The target was the astrocytic phosphoprotein PEA-15: MAEYGTLLQDLTNNITLEDLEQLKSACKEDIPSEKSEEITTGSAWFSFLESHNKLDKDNLSYIEHIFEISRRPDLLTMVVDYRTRVLKISEEEELDTKLTRIPSAKKYKDIIRQPSEEEIIKLAPPPKKA

Starting antibody Fv, numbered sequentially along VH and along VL: VH: QVQLQQSGPELVRPGASVKISCKASGYTFTSYLMNWVKQRPGQGLEWIGWINPYNGITKYNEKFKGKATLTVDKSSSTAFMQLSSLTSEDSAVYFCATQYKEDLAYWGQGTTVTVSS VL: DIVMTQAAFSNPVTLGTSASISCRSSKSVRKYFGFTALYWYLQRPGQSPQLLIYRASDRASGVPDRFSGSGSGTDFALRISRVEAEDVGVYYCGQDDDVAWTFGTGTKLELK

Modelled complex:
Amino acid sequence: MAEYGTLLQDLTNNITLEDLEQLKSACKEDIPSEKSEEITTGSAWFSFLESHNKLDKDNLSYIEHIFEISRRPDLLTMVVDYRTRVLKISEEEELDTKLTRIPSAKKYKDIIRQPSEEEIIKLAPPPKKA
Amino acid sequence: QVQLQQSGPELVRPGASVKISCKASGYTFTSYLMNWVKQRPGQGLEWIGWINPYNGITKYNEKFKGKATLTVDKSSSTAFMQLSSLTSEDSAVYFCATQYKEDLAYWGQGTTVTVSS
Amino acid sequence: DIVMTQAAFSNPVTLGTSASISCRSSKSVRKYFGFTALYWYLQRPGQSPQLLIYRASDRASGVPDRFSGSGSGTDFALRISRVEAEDVGVYYCGQDDDVAWTFGTGTKLELK
């Protein structure tokens, strides 16, 4: 919990006003335009995502996607490092695949998959879902 | 290091306008909001509003809408606040303070505005 | 509209003793990531406000450890251990709601 809050603070410290505008644009389908104008900082953006069930300590895949399409491998790396540490912290006792500790295969693979910087394409606006 | 240098004191007449400047250095001016704060003599701090130096968008405390106008000049890394239709209630020290790193750790030295007839 | 309330004067203190300054908000101060957006500032005579405490309890860079913040929700306190002459001034609490700032009325620290 403290590590999750620290992650979001560190991410926010690396989000400029220009970055925030781009990140909000990437979230256009999930943020009503009137709410978008009320989000003036990275802290407020993350808080909004939390209140709309797009972000919590165990659910980081939405912001990972937003950071990928926004060409922010630096921010994405911070999230992946947190996922790695959180899994290690929650597994400080010995755990194996037969215990109930196993993270979902989807979330676990999302944590381990890192785009290379060469694979991150210079950004277009985030894709809209069909 | 981060510095905010404000323009010097102003002595103005009621009904006039005044424009105060705040020059930023030591950080990327366009990356963080610039706030303005009012302090009347012997009184507390009152938030006036902010300007986004990247895109020029502003937000004002309702009490200062129509009184204060915030602008920036990106090329000189300078924020401005114009106060219009001055009255004695506008006599105060005015501070700029950057939202650099999401708190108000860095303030200008203050600009005293004195409105007298 | 959130209102931040402080007493105008602290109880007078002797150099080297402790002082405590209270701040009350009219509603819960906003949190980000579990951190309360509550701040403490010191304004010495003729100077700009100096940030002492952010997130209710975290000391700003260069602030001595004799300054500590506490509280949550609507009730907050700044404690100053071993008060020094340079600590004289007016202390303001402030809150930040997505860069909509509200400050307390200020508490003047007095020495005996």

All structures and binding effects described here were computed, and experiments might show something different.

Round 1 introduced VH T30→Y/VH L33→F/VL F35→L into the starting design, which served as the first template. Predicted binding was much weaker. In the template, VH L33 in CDR-H1 lay against target L17, which VH T30 only grazed, and VL F35 in CDR-L1 rested on target G5. A helical glycine leaves a flat patch that suits an aromatic ring, so leucine may have covered it poorly, while two new rings may have crowded L17. The variant could not be placed reliably on the target, leaving both possibilities open.

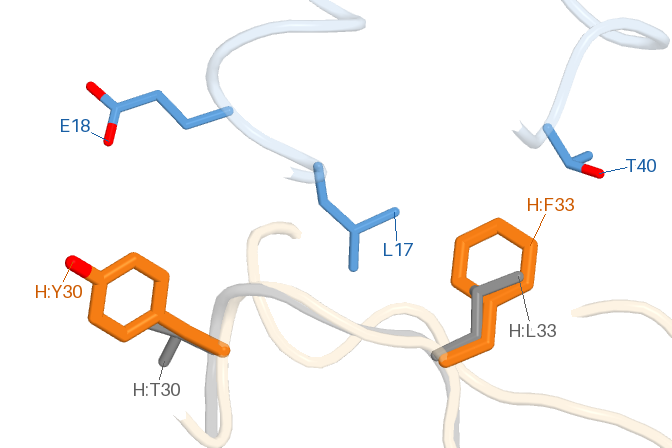
VH L33→F and VH T30→Y near target L17, E18 and T40, with the designs superposed, old side chains in gray, new ones in orange and target residues in blue. In every panel, a dashed line is a polar contact in that particular model; the description keeps to bonds found in a majority of the models.

In round 2, VH L33→F/VL D98→P was predicted to impair binding severely. VL D98 in CDR-L3 had hydrogen-bonded to target loop residues T40 and T41, including their backbone, and had leaned on T40 and A44. Proline has no polar side chain to make such bonds and also restricts the loop that carries it. That loss was a plausible cause, but the ring next to target L17 was present again and no dependable binding mode emerged.

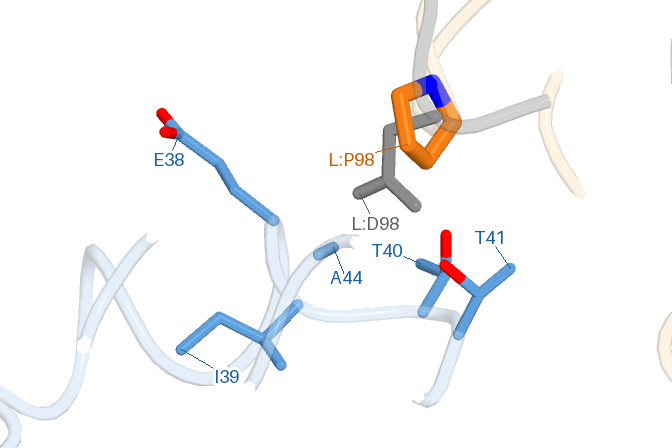
VL D98→P with target E38, I39, T40, T41 and A44.

Round 3 tested VH L33→T/VH P53→M/VL F33→K, and the modelled interface deteriorated sharply. VL F33 had sat against target L8, S43 and F46, a largely hydrophobic patch between helices where a charged lysine would be costly to bury. Threonine at VH 33 offered target L17 less nonpolar surface than leucine did. VH P53 had made only marginal contact with L17, though it may have helped to shape CDR-H2. The position of the variant was too uncertain to show which edit mattered most.

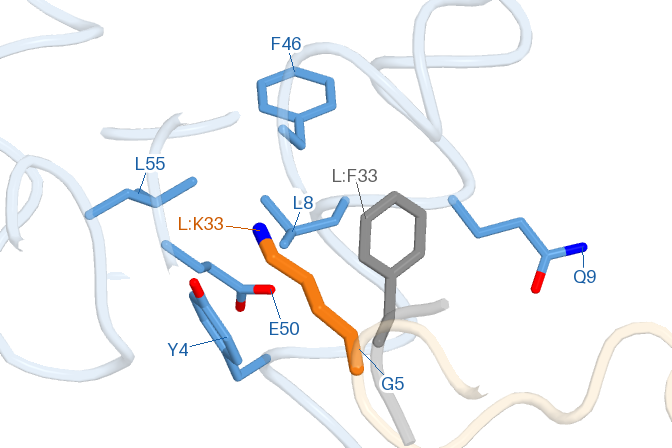
VL F33→K in the superposed designs, with target Y4, G5, L8, Q9, F46, E50 and L55.

The round 4 edits, VL Y32→T/VL F35→M/VL R55→V, were predicted to weaken binding greatly. VL Y32 had lain across target S43 and S47, one helical turn apart, and VL F35 had covered target G5. Small residues like these leave shallow surfaces, which a short threonine or a flexible methionine would probably fill less well than a ring. VL R55 in CDR-L2 had only brushed target Q9, and valine removed any chance of a side-chain hydrogen bond there. The model found no well-defined complex.

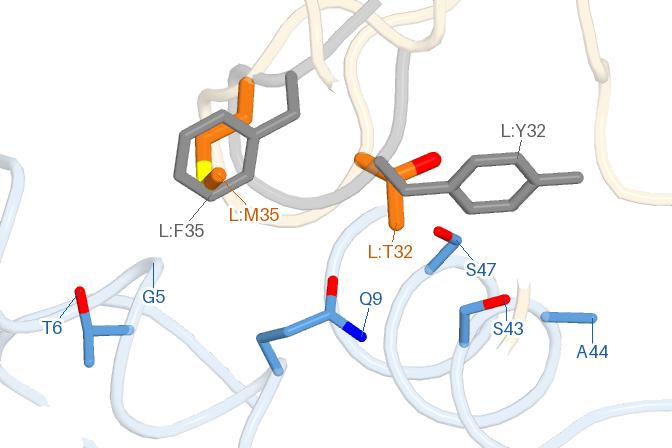
VL Y32→T and VL F35→M with target G5, T6, Q9, S43, A44 and S47.

Round 5 combined VL Y32→G/VL F35→Q. Predicted binding fell steeply, and the Fv again lacked a settled orientation. Glycine left no side chain to meet target S43 and S47 and probably loosened CDR-L1, while glutamine put a polar amide where a ring had covered target G5. With VL R55 intact this time, the result suggested that at least one of the two aromatic residues was important.

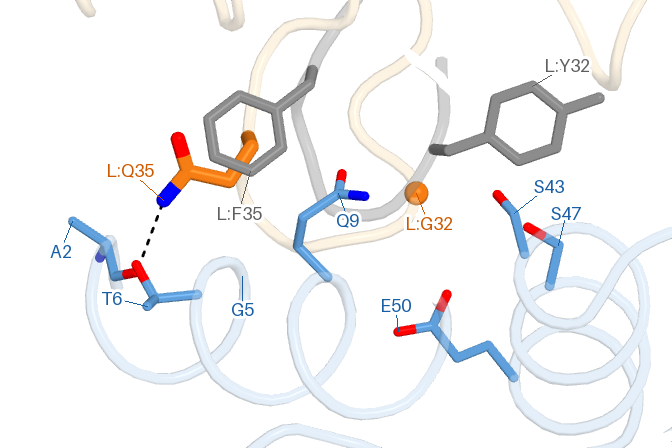
VL F35→Q and VL Y32→G with target A2, G5, T6, Q9, S43, S47 and E50.

With VH L33→M/VL Y32→W/VL F33→L in round 6, the modelled interface deteriorated markedly. These edits were conservative, but each reshaped a side chain in direct contact: VH L33 with target L17, VL Y32 with target S43 and S47, and VL F33 with target L8, S43 and F46. No trustworthy new contacts could be read from the model. Keeping the residues nonpolar or aromatic had not been enough, which suggested that shape mattered at one or more of these sites.

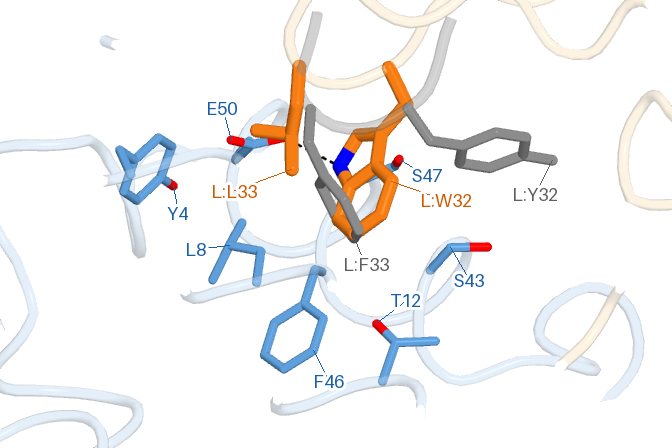
VL F33→L and VL Y32→W with target Y4, L8, T12, S43, F46, S47 and E50.

Round 7 brought in VH N52→V/VH E102→T, which was predicted to diminish binding substantially. VH E102 in CDR-H3 had contacted target T12 and hydrogen-bonded to S43 and to the backbone of G42 and S43. A carboxylate suits such a site at the start of a helix, where backbone amides lack partners, whereas threonine is neutral and much shorter. VH N52 in CDR-H2 had rested against target L17, and a branched valine may have fitted awkwardly there. The binding geometry of the variant remained unresolved.

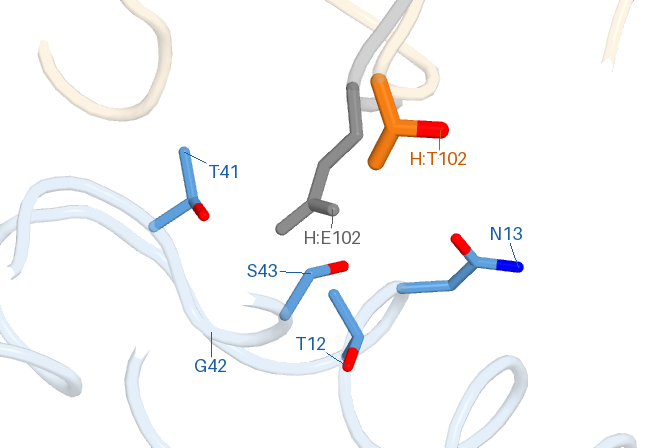
VH E102→T in the superposed designs, with target T12, N13, T41, G42 and S43.

In round 8, VH K101→N/VL V99→S was predicted to improve binding, and the variant became the template. Both before and after the edits, VH 101 in CDR-H3 made only slight contact with target N13, as did VL 99 in CDR-L3 with target T40 and T41. The contacts therefore did not explain the gain. Small, neutral, polar side chains may simply have suited these amide and hydroxyl neighbours better than a long lysine and a nonpolar valine.

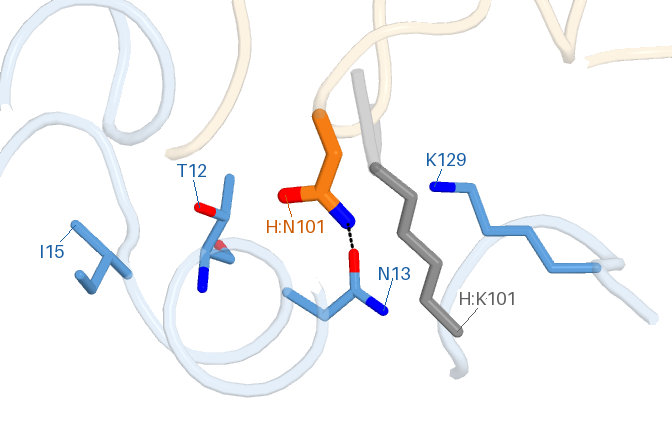
VH K101→N in the superposed designs, with target T12, N13, I15 and K129.

Round 9 applied VH Y27→L/VH N52→Y/VL Y54→S to the new template. Predicted binding was far weaker, with no credible placement of the Fv. Only VH N52 had been in steady contact, against target L17, and tyrosine may have been too large for that space, in line with the possible crowding by valine. VH Y27 in CDR-H1 and framework residue VL Y54 had no persistent target partner, but their rings could have supported the neighbouring loops.

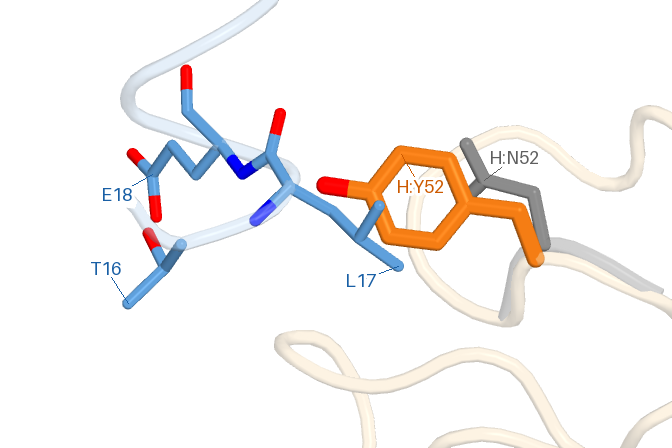
VH N52→Y in the superposed designs, with target T16, L17 and E18.

The pair in round 10, VH Y54→L/VH Y100→D, was predicted to impair binding heavily. VH Y54 in CDR-H2 had lain against target E18 and E21. Tyrosine can cover the aliphatic parts of glutamates while remaining compatible with their polar tips, a combination that leucine lacks. VH Y100 had no steady contact, but aspartate exchanged a ring for a charge in CDR-H3 and may have disturbed that loop. The model gave no firm arrangement from which to separate these effects.

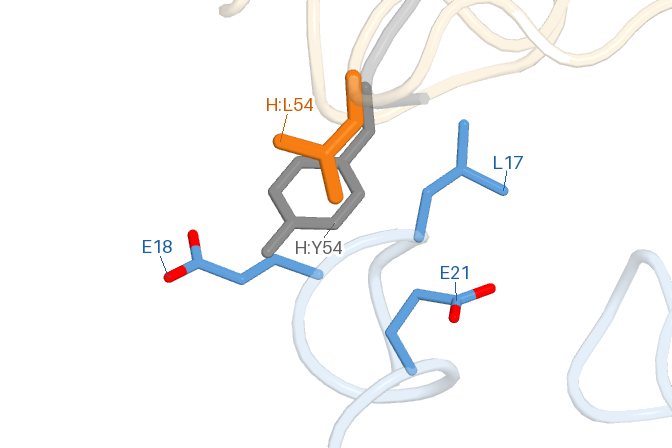
VH Y54→L with target L17, E18 and E21.

Round 11 paired VH Y27→L/VL R59→S, and the modelled interface deteriorated considerably. Neither position, the second of them in CDR-L2, was in steady contact with the target before or after the edits, so direct contacts offered no explanation. An indirect effect on loop conformation or surface charge was possible. VH Y27→L had also been part of round 9, which cast suspicion on it without isolating it.

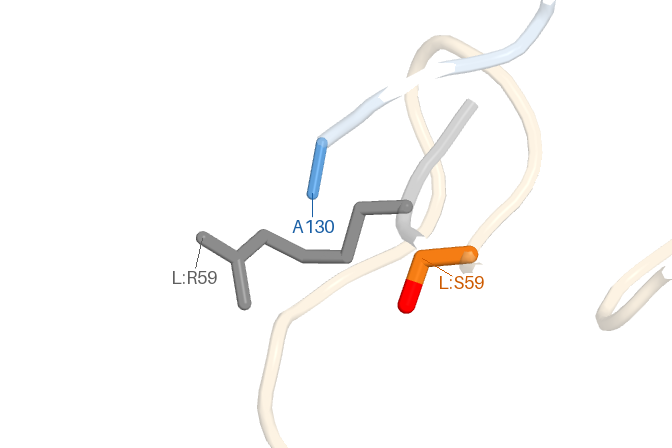
VL R59→S with target A130.

In round 12, VH L33→F/VH Y106→F was predicted to weaken binding drastically, and the model could not locate the Fv with any certainty. VH Y106 in CDR-H3 had no lasting target contact and lost only its hydroxyl, making the change beside target L17 the likelier cause. Phenylalanine, threonine and methionine at VH 33 had all appeared only in much poorer variants. This was consistent with a close fit between the two leucines, although that position was never edited alone.

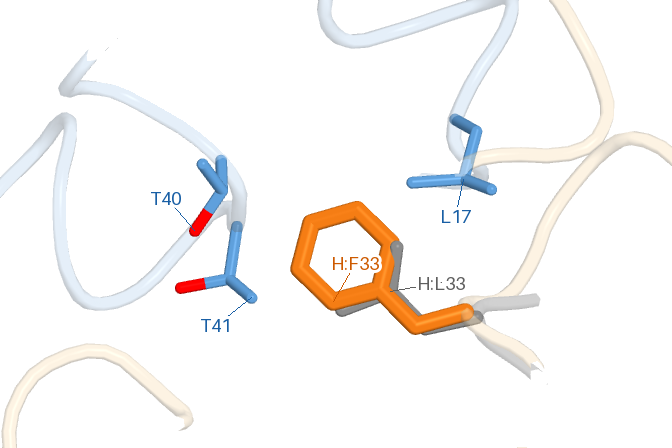
VH L33→F in the superposed designs, with target L17, T40 and T41.

Round 13 introduced VH N52→S/VH E102→D. The pair was predicted to strengthen binding and was carried forward in the template. Serine at VH 52 retained only light contact with target L17, and nearby VH Y54 now lay against L17 as well as E18 and E21. The smaller residue may have made room for that ring, which valine and tyrosine would not have done. VH D102 kept the hydrogen bond that glutamate had made to target S43 and, unlike the earlier threonine, kept the negative charge. Either edit, or both, could have produced the gain.

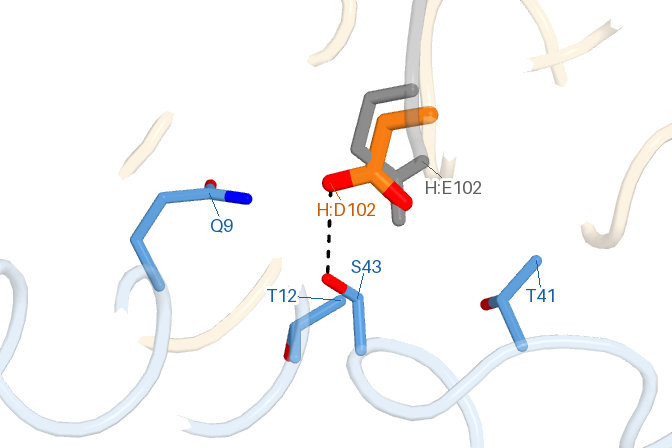
VH E102→D with target Q9, T12, T41 and S43.

With VH Y54→K/VH A105→W/VL S61→V in round 14, predicted binding was very much weaker. Lysine might have paired with target E18 or E21, but it removed the ring that had covered both residues and L17, and no convincing complex formed. As with leucine in round 10, the loss of that broad surface was a plausible cause. Tryptophan also added considerable bulk to CDR-H3 at a position without steady contact, while VL S61 in CDR-L2 had merely skimmed target K128.

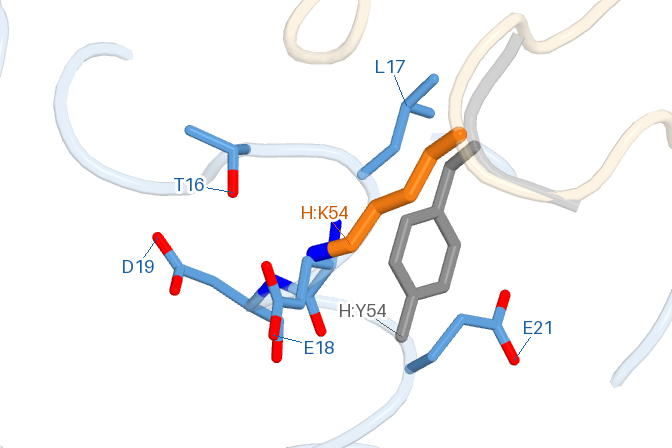
VH Y54→K in the superposed designs, with target T16, L17, E18, D19 and E21.

Round 15 tested VH I57→K/VH D103→E/VL K31→E, which was predicted to boost binding, and all three edits were kept. VH I57 in CDR-H2 had no steady partner, whereas the lysine came into slight contact with target E37, suggesting a modest electrostatic attraction. VH 103 remained without persistent contact, and VL 31 lost its faint contact with target S47. These small peripheral changes did not clearly account for the improvement.

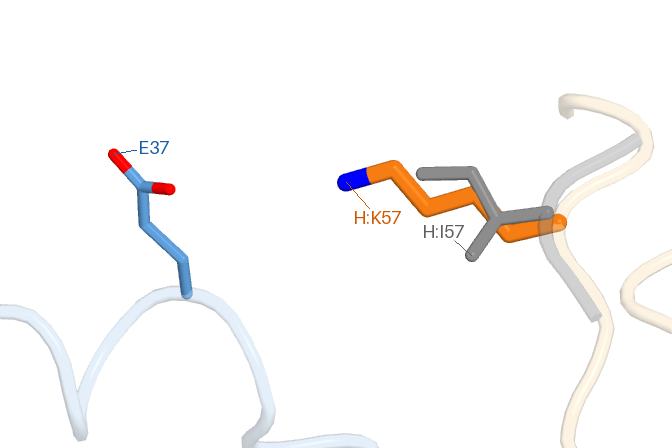
VH I57→K with target E37.

The round 15 variant was the best design overall, and its predicted binding was far stronger than that of the starting Fv. It carried VH N52→S/VH I57→K/VH K101→N/VH E102→D/VH D103→E/VL K31→E/VL V99→S.

Final sequence: VH: QVQLQQSGPELVRPGASVKISCKASGYTFTSYLMNWVKQRPGQGLEWIGWISPYNGKTKYNEKFKGKATLTVDKSSSTAFMQLSSLTSEDSAVYFCATQYNDELAYWGQGTTVTVSS VL: DIVMTQAAFSNPVTLGTSASISCRSSKSVREYFGFTALYWYLQRPGQSPQLLIYRASDRASGVPDRFSGSGSGTDFALRISRVEAEDVGVYYCGQDDDSAWTFGTGTKLELK

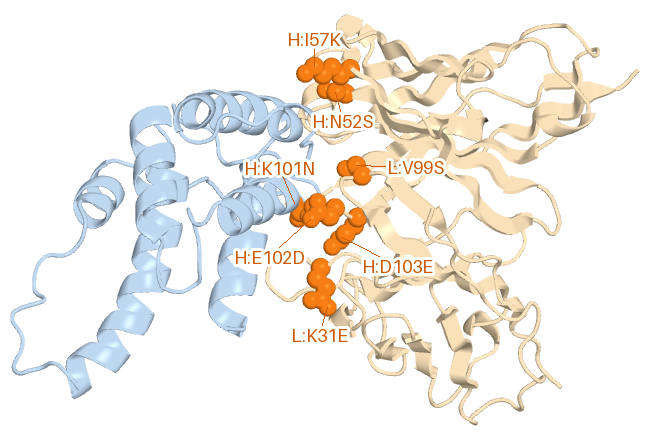
The whole final complex, with the target in pale blue, the Fv in pale orange and side chains that differ from the start as orange spheres.

The final interface was modelled with confidence and showed contacts that had earlier been marginal or absent. VH N101 hydrogen-bonded to target N13, VL S99 to target T40 and VL R55 to target Q9, while VH D102 bonded to both target T41 and S43. VL D98 was no longer among the main contacts. VH Y27, Y32, Y100 and Y106 all packed against L123 in a loop near the target's C-terminus. This may bear on the poor outcomes of rounds 9 to 12, each of which edited one of these tyrosines, although the template of the time lacked steady contacts at the edited ones.

Taken together, the predictions favored keeping the nonpolar and aromatic contacts and adjusting the polar residues around them. Target L17 was served by leucine at VH 33, a backbone hydrogen bond from VH S31, and tyrosine at VH 54 with a small serine at VH 52. The favored design kept VL F33 on target L8 and F46, VL F35 on G5, VL Y32 along S43, A44 and S47, VH W50 on T40, and the VH tyrosines around L123. Its polar partners were a carboxylate at VH 102 for target T41 and S43, and small hydrogen-bonding residues at VH 101 and VL 99, with a lysine near target E37 as a possible extra. The predictions disfavored variants that replaced VH L33 or the contacting rings, even conservatively, put a branched or bulky residue at VH 52, removed the charge at VH 102, or placed proline at VL 98. Because every round combined edits, these preferences remained inferences about the individual positions.